Biochemist: The target is an N-acetyltransferase domain-containing protein from Vescimonas, possibly just one domain of it, and the binder is a 66-residue minibinder.

Target sequence: MNIREATKNDCVHMDALLTKLIRYEARFDPNLSPEVVIEDNYAGQIAAEGCKAYVAEDHGIIVGYLYGFTYRIPQVLLQPIAIVDALYVEEGYRGKGIAKDLFRKFQEFASGCGAASIELKVMSRNRDALRLYASLGFCETKKYMALPLSQNGSK

Starting binder: KIKGKEVFMPRIQKLLDAVFEEGDEEAFKELKELLNSDKFKTYPYLRGFDDADFVLDVSEKKLKNK

Computed backbone of the complex, before any changes:
């Protein structure tokens, strides 16, 4: 297993993994289409300042990735904030520490940027992701609250 | 199908820098249009970007104080 920075050649595979991630998240969000397809998303992003992508490669096959970035608001934020925007590992490769290894690479980048924190969003019903992030030291800081308005007859 | 041809975060950062470091009113108009766009609001790659409303609020206040 090789954990490395993504290159332009990885971007189509990363788009495919993001599609899988969004479709997986649809099981926790009834307003999210399980038919989503992401294309042409990462090709312009991985070389940008403040953005980083890491991939997990097994014998030439990309089996997981992390995309994240930092941002700052001059004169408003004392330090940058780092964001894990997407972290996904193929189902057959889970439980092997790959997600942790991808995260540690991003953590080094965020620390090098002087970020005050690394932040992310996770669906409250995604218990596997919650366990992972707790094991990495993440603490809950905010709750995003929603009042469903749809009824069963909206089929 | 959602196509992610647009590179949002580097563009957002460039606009924020222009607003806060240069007082660039045109950059703010562009930032407001981008963060309010349907494409941005439904685009999944900025799932961790927490509060576009906060960003617009502090940007507007910065320009009013220049």
């Amino acid at each position: 297993m090789n954990i490395r920075e993504a290159t332009k050649n990885d971007c189509v595979h990363m788009d495919a993994l993001l599609t899988k991630l969004i479709r997986y998240e649809a099981r926790f969000d009834p307003n999210l289409s399980p038919e989503v397809v992401i294309e042409d998303n990462y090709a312009g992003q991985i070389a940008a300042e403040g953005c980083k992508a890491y991939v997990a490669e097994d014998h030439g096959i990309i089996v997981g990735y992390l995309y994240g970035f930092t941002y700052r608001i001059p004169q408003v934020l004392l330090q940058p904030i780092a964001i894990v925007d997407a972290l996904y590992v193929e189902e057959g490769y889970r439980g092997k520490g790959i997600a942790k290894d991808l995260f540690r690479k991003f953590q080094e980048f965020a620390s090098g940027c002087g970020a005050a924190s690394i932040e992310l969003k996770v669906m409250s019903r995604n218990r596997d992701a919650l366990r992972l992030y707790a094991s990495l030291g993440f603490c809950e800081t905010k709750k995003y609250m929603a009042l469903p308005l749809s009824q069963n007859g909206s089929k | 199908k959602i196509k992610g041809k647009e590179v949002f975060m580097p563009r957002i950062q460039k606009l924020l820098d222009a607003v806060f470091e240069e007082g660039d009113e045109e950059a703010f108009k562009e930032l407001k249009e981008l963060l309010n766009s349907d494409k941005f609001k439904t685009y999944p790659y900025l799932r961790g970007f927490d509060d576009a409303d906060f960003v617009l609020d502090v940007s507007e206040k910065k320009l009013k104080n220049k």

What is the site like?

Structural biologist: It spans helices, strands and loops of the target, with acidic residues such as Glu25, Asp29 and Asp85 and a largely nonpolar stretch from Ile73 to Val76. Every structure and binding effect here is computed, with nothing measured.

Biochemist: Each trial alters the template, meaning the best design so far. Does the binder substitution Gly4→Leu tend to improve or spoil binding?

Structural biologist: It seems to do neither in the predictions. This loop position trades a backbone hydrogen bond with target Glu39 for nonpolar contact with target Val36 and Ile38, perhaps an even exchange. Gly4 stays.

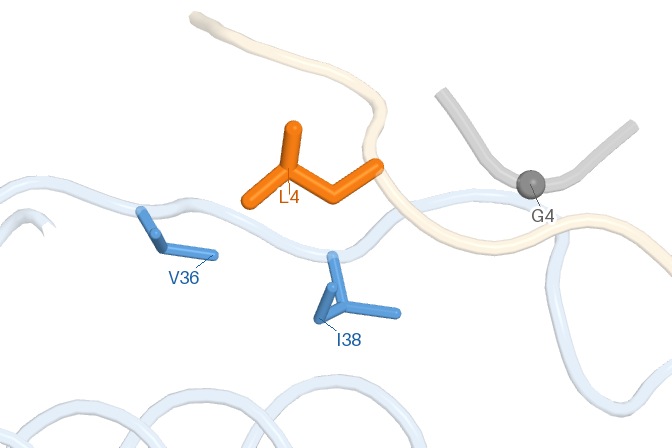
Gly4→Leu by target Val36 and Ile38, with the old side chain gray, the new one orange and target residues blue. Each close-up shows one of several predicted models, with close polar atoms joined by dashes; the text goes by what most predictions agree on, which may be fewer bonds.

Biochemist: Does the Tyr43→Arg variant bind less or more avidly than the template?

Structural biologist: About equally, as modelled. In the binder's third helix, tyrosine only grazes target Asn41 and arginine finds no stable partner. The template is unchanged.

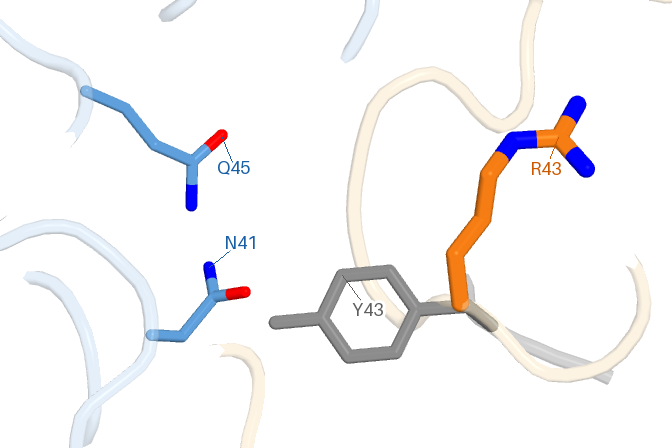
Tyr43→Arg with target Asn41 and Gln45.

Biochemist: Good or bad for binding: Phe20→Met?

Structural biologist: Neither, by prediction, so it is not adopted. In the first helix, methionine keeps the contact with target Pro74 and the backbone hydrogen bond to Gln75, but loses the ring's contacts with Ile73 and Val76. Binder Leu16 and Phe54 now meet target Ile73, which may compensate.

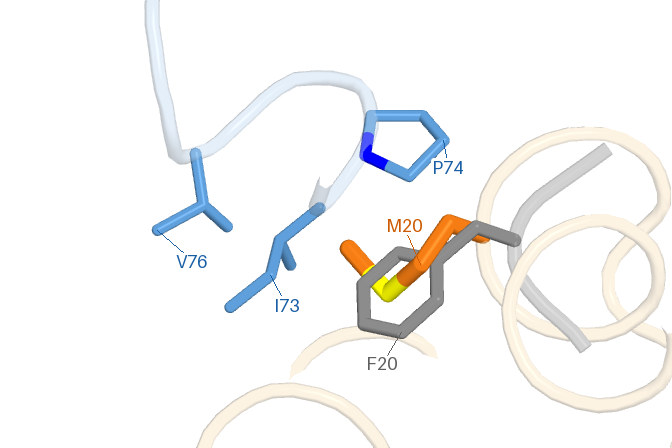
Phe20→Met with target Ile73, Pro74 and Val76.

Biochemist: Which way do Gln13→Pro and Val58→Ile together shift affinity?

Structural biologist: Downward; predicted affinity drops, and both are discarded. Binder Gln13 hydrogen-bonds to the backbone of target Arg72, and binder Val58, in the fourth helix, rests against target Val76. The variant cannot be placed reliably. Proline may disrupt the first helix, but neither substitution is tested alone.

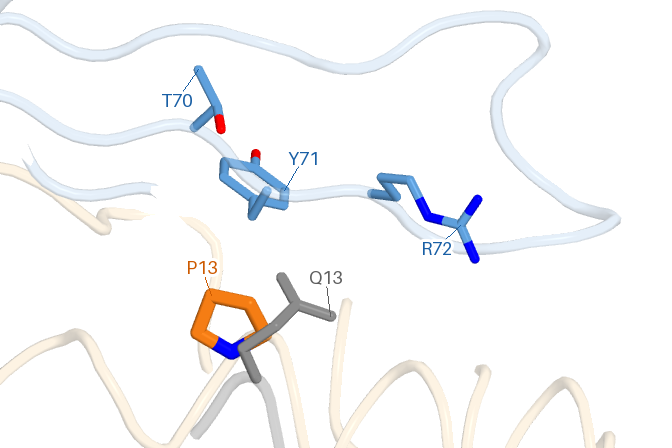
Gln13→Pro with target Thr70, Tyr71 and Arg72.

Biochemist: With Phe20→His, Pro44→Ile and Arg47→Gln, does the binder hold more tightly?

Structural biologist: No, predicted binding is weaker, and the template stands. Binder Pro44 only brushes target Ile22, but Phe20 covers a nonpolar patch, and the loop residue Arg47 forms a salt bridge with target Glu25 that glutamine cannot. With no trustworthy pose, the cause remains open.

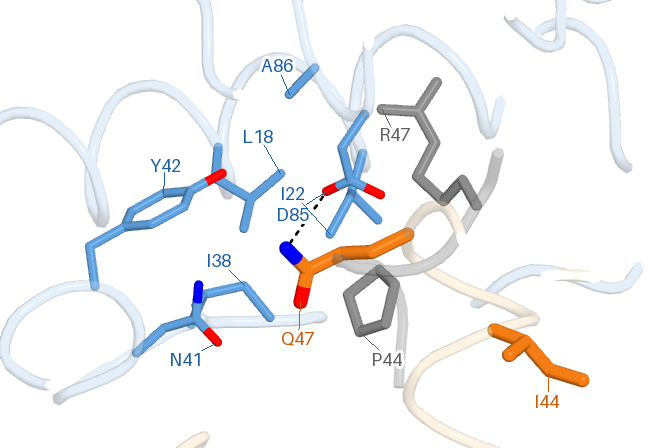
Arg47→Gln and Pro44→Ile with target residues including Ile22, Asn41 and Asp85.

Biochemist: Evaluate Phe54→Tyr: better binder, worse binder, or equivalent?

Structural biologist: Predicted equivalent. Either ring in the fourth helix lies against target Val76, and the added hydroxyl finds no partner. Phe54 stays.

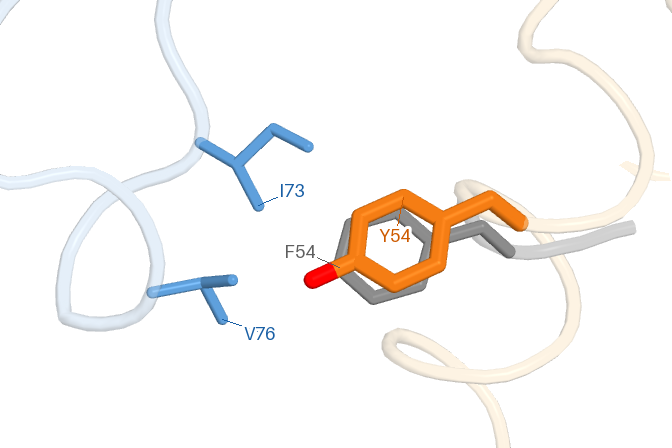
Phe54→Tyr with target Ile73 and Val76.

Biochemist: Do Phe20→Met, Pro44→Asn and Val55→Ile together improve or spoil binding?

Structural biologist: They improve predicted binding, and this becomes the template. Binder Met20 behaves as before, and Asn44 has no lasting target contact. In the fourth helix, the larger Ile55 settles against target Ile73, which valine scarcely reached. Binder Tyr43 also gains a hydrogen bond to target Asp85. Fuller nonpolar packing may help, but no single substitution can take the credit.

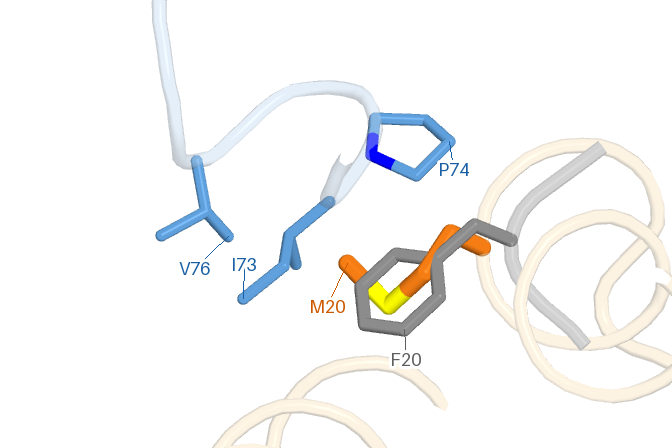
Phe20→Met with target Ile73, Pro74 and Val76.

Biochemist: Does Asp50→Thr bind less or more avidly?

Structural biologist: Less avidly, as computed. The loop aspartate pairs with target Lys121, while neutral threonine makes no steady contact, and binder Ile55 leaves target Ile73. The negative charge probably matters, and Asp50 remains.

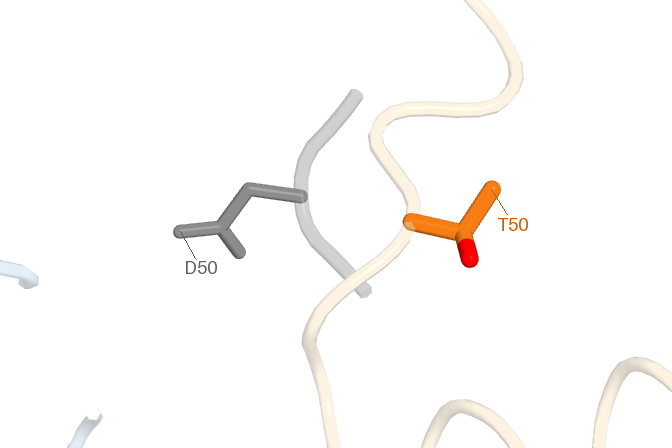
Asp50→Thr, with no target residue close enough to be drawn.

Biochemist: Good or bad: Asp17→Glu, Glu21→Phe and Tyr43→Trp?

Structural biologist: Neither, in the model, so none is kept. Binder positions 17 and 21, in the first helix, lose their salt bridges with target Arg72, though Phe21 still meets target Pro74. Binder Trp43 gives up the hydrogen bond to target Asp85. Those bonds appear dispensable here, or their loss is offset.

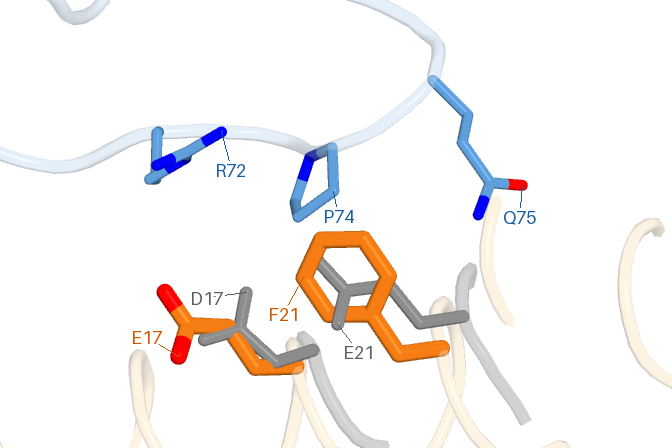
Glu21→Phe and Asp17→Glu with target Arg72, Pro74 and Gln75.

Biochemist: Which way does Tyr43→Arg shift affinity on this template?

Structural biologist: Upward; predicted affinity rises, and it is carried forward. Tyrosine's hydrogen bond to target Asp85 gives way to a salt bridge, and arginine also hydrogen-bonds to target Asn41. The same substitution was neutral earlier, so the intervening changes may position it to reach the acid.

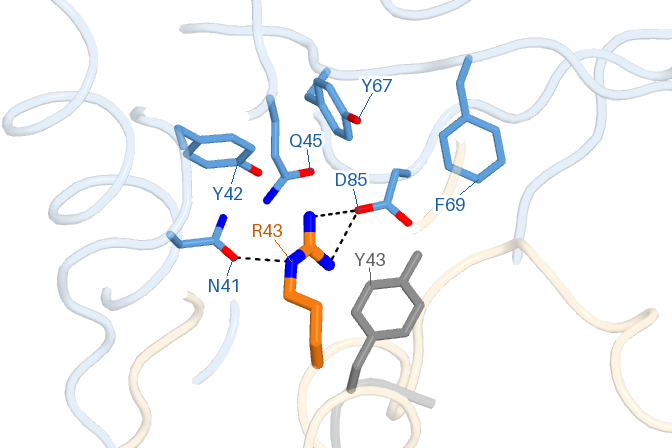
Tyr43→Arg with target residues including Asn41, Tyr42 and Asp85.

Biochemist: Does a variant with Ile2→Pro and Asp17→Asn bind more tightly?

Structural biologist: Yes, it is predicted to, and both join the template. Yet the binder's N-terminal loop loses its backbone hydrogen bonds to target Val37 and Glu39 and its packing against Val36 and Ile38. Binder Asn17 also gives up the salt bridge with target Arg72. The contacts do not explain this gain.

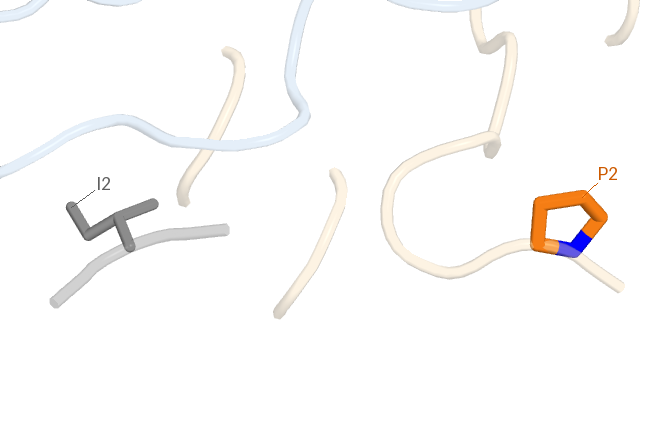
Ile2→Pro, with no target residue close enough to be drawn.

Biochemist: Evaluate Glu6→Asp with Arg47→Thr: better, worse, or equivalent?

Structural biologist: A far worse binder by prediction, so neither is kept. Either acid at binder loop position 6 only skims target Gln45. Binder Thr47 hydrogen-bonds to target Asp85 but loses arginine's salt bridge with Glu25. That loss is the likelier cause, though the pair is not separated.

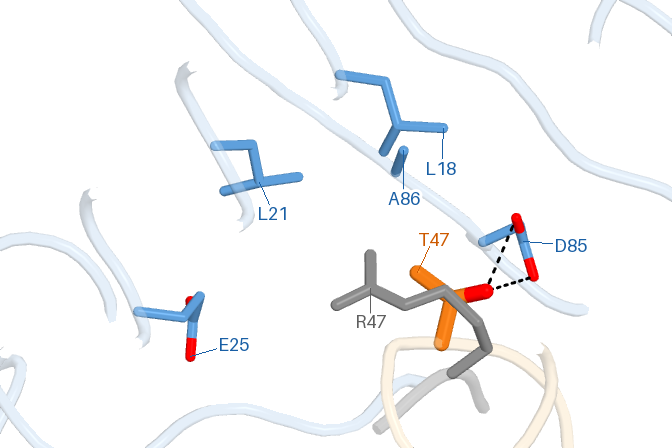
Arg47→Thr with target residues including Leu21, Glu25 and Asp85.

Biochemist: Does Phe54→Leu tend to improve or spoil binding?

Structural biologist: Neither, according to the model. Leucine keeps the contact with target Ile73 and loses Val76. Together with the tyrosine result, this suggests that several bulky, largely nonpolar side chains will serve. Phe54 remains.

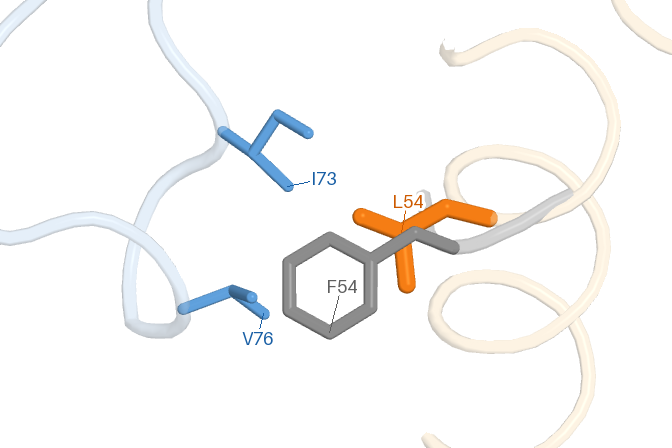
Phe54→Leu with target Ile73 and Val76.

Biochemist: Does Tyr45→Lys bind less or more avidly?

Structural biologist: Far less avidly, as predicted, and it is dropped. The loop tyrosine hydrogen-bonds to target Asp29 and leans on Leu32. Lysine makes a salt bridge with Asp29 but loses Leu32, so a charge pair apparently cannot replace the ring's packing.

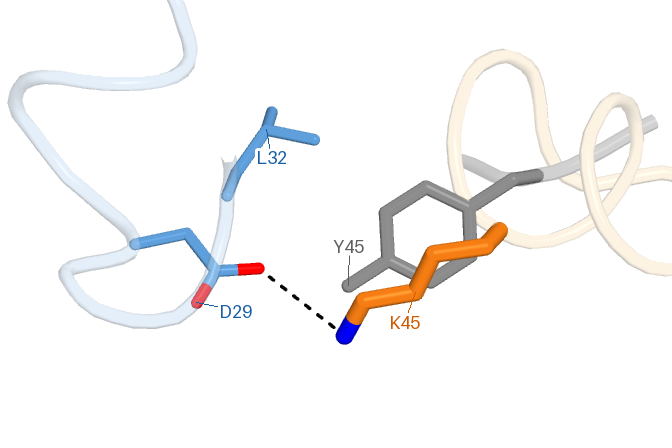
Tyr45→Lys with target Asp29 and Leu32.

Biochemist: Good or bad for binding: Arg47→Lys?

Structural biologist: Bad, in the prediction, so Arg47 stays. Lysine preserves the salt bridge with target Glu25 but loses the hydrogen bond to the backbone of target Asp85, and neighboring binder contacts rearrange. Arginine's broad guanidinium group may be needed to engage both.

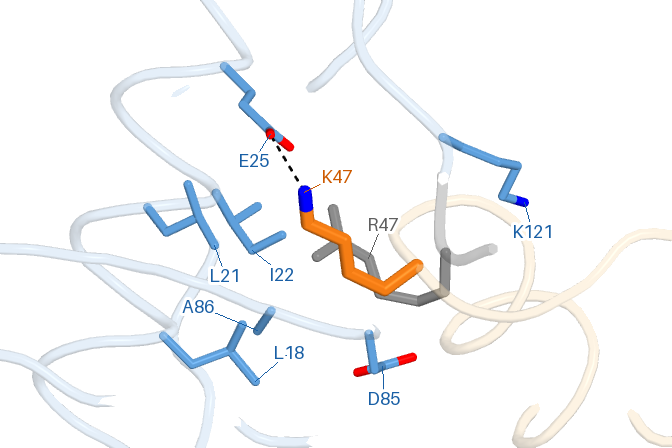
Arg47→Lys with target residues including Ile22, Glu25 and Asp85.

Biochemist: Which way does Tyr45→Ile shift affinity?

Structural biologist: Downward; computed affinity falls, though less than with lysine. Isoleucine retains the contact with target Leu32 but cannot hydrogen-bond to Asp29. Tyrosine is kept, and probably suits this spot because it does both.

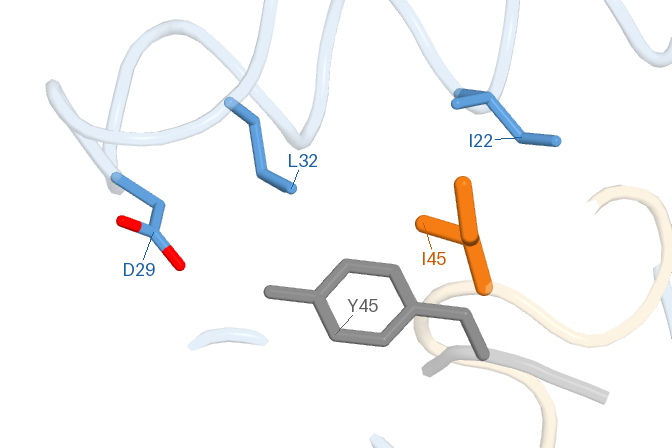
Tyr45→Ile with target Ile22, Asp29 and Leu32.

Biochemist: Does Val7→Thr bind more tightly than the template?

Structural biologist: Yes, as modelled, and it becomes the template. Valine in this loop sits against target Gly44 and Gln45, whereas threonine makes a backbone-to-backbone hydrogen bond with Gly44. Binder Phe8 gains contact with target Asn41 and Gln45, and binder Pro10 with Gln45. The benefit may come from reseating the loop, since the new bond does not use the hydroxyl.

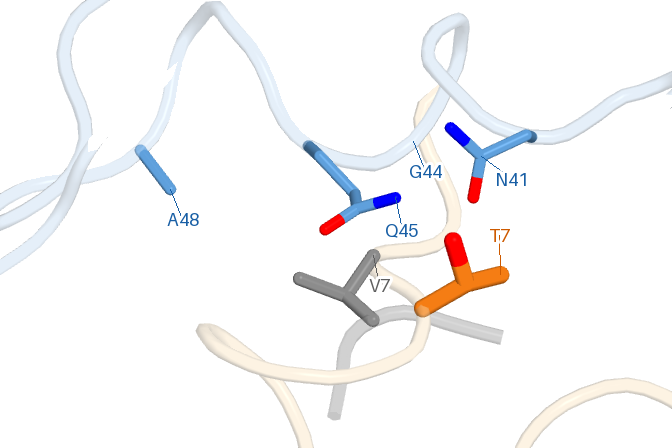
Val7→Thr with target Asn41, Gly44, Gln45 and Ala48.

Biochemist: Evaluate Arg47→Asn: better, worse, or equivalent?

Structural biologist: Predicted to be far worse, and it is set aside. Asparagine still touches target Asp85 but loses the hydrogen bond to its backbone, the Glu25 salt bridge and the Leu21 contact. Binder Phe8 and Pro10 lose their new contacts too. A short, neutral side chain seems unable to span this site.

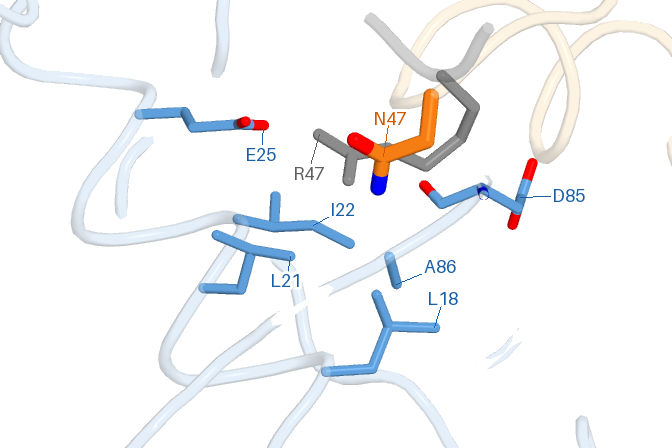
Arg47→Asn with target residues including Leu21, Glu25 and Asp85.

Biochemist: Do Leu16→Arg and Leu46→Met improve or spoil binding?

Structural biologist: They spoil predicted binding badly, and neither is kept. Binder Leu16, in the first helix, nestles against target Ile73 and Pro74, while the loop residue Leu46 meets target Glu25 and Met123. The variant's placement is uncertain. A charge on the nonpolar patch is a plausible cause, but the methionine cannot be excluded.

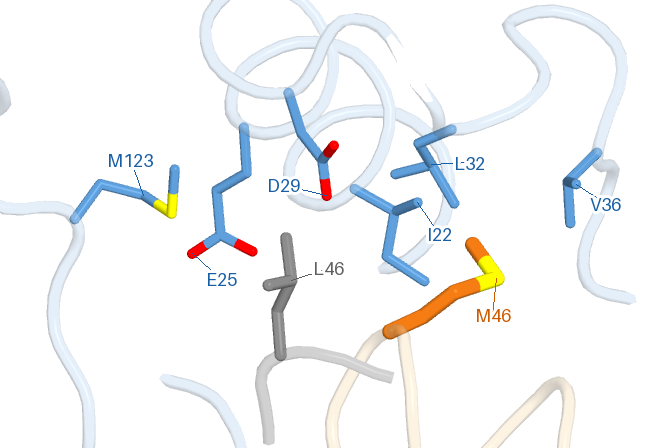
Leu46→Met with target residues including Glu25, Leu32 and Met123.

Biochemist: Which design is best overall?

Structural biologist: The one carrying Ile2→Pro, Val7→Thr, Asp17→Asn, Phe20→Met, Tyr43→Arg, Pro44→Asn and Val55→Ile. It is predicted to bind far better than the start, with a confidently modelled interface.

Final binder: KPKGKETFMPRIQKLLNAVMEEGDEEAFKELKELLNSDKFKTRNYLRGFDDADFILDVSEKKLKNK

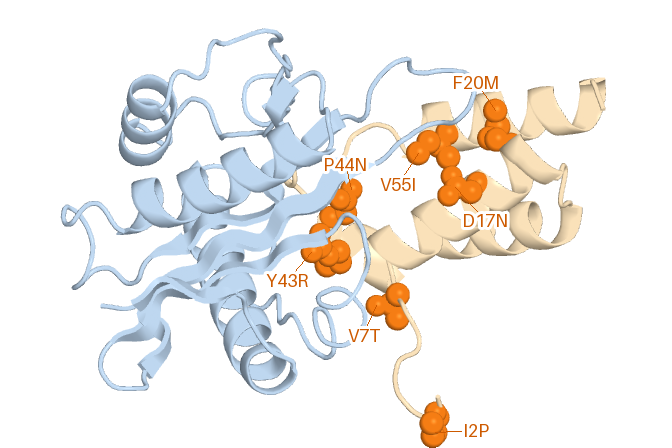
The final complex, with the target pale blue, the binder pale orange and side chains that differ from the start as orange spheres.

Biochemist: What does this target want from a binder?

Structural biologist: The predictions favor a precisely fitted loop: binder Arg47 between target Glu25 and Asp85, Tyr45 on target Asp29 and Leu32, and Asp50 opposite target Lys121. Binder Arg43 helps where it can reach target Asp85, and Thr7 suits the loop beside target Gly44.

They also favor nonpolar cover for target Ile73, Pro74 and Val76, supplied by binder Leu16, Met20, Phe54, Ile55 and Val58, with some latitude at 20 and 54. The backbone pairing at the binder's N-terminus and its salt bridges to target Arg72 appear expendable.

The predictions argue against replacing binder Arg47, even with lysine, keeping only one of Tyr45's roles, or neutralizing Asp50. Less certainly, since they were tried only in combination, proline at 13 and arginine at 16 are also best avoided.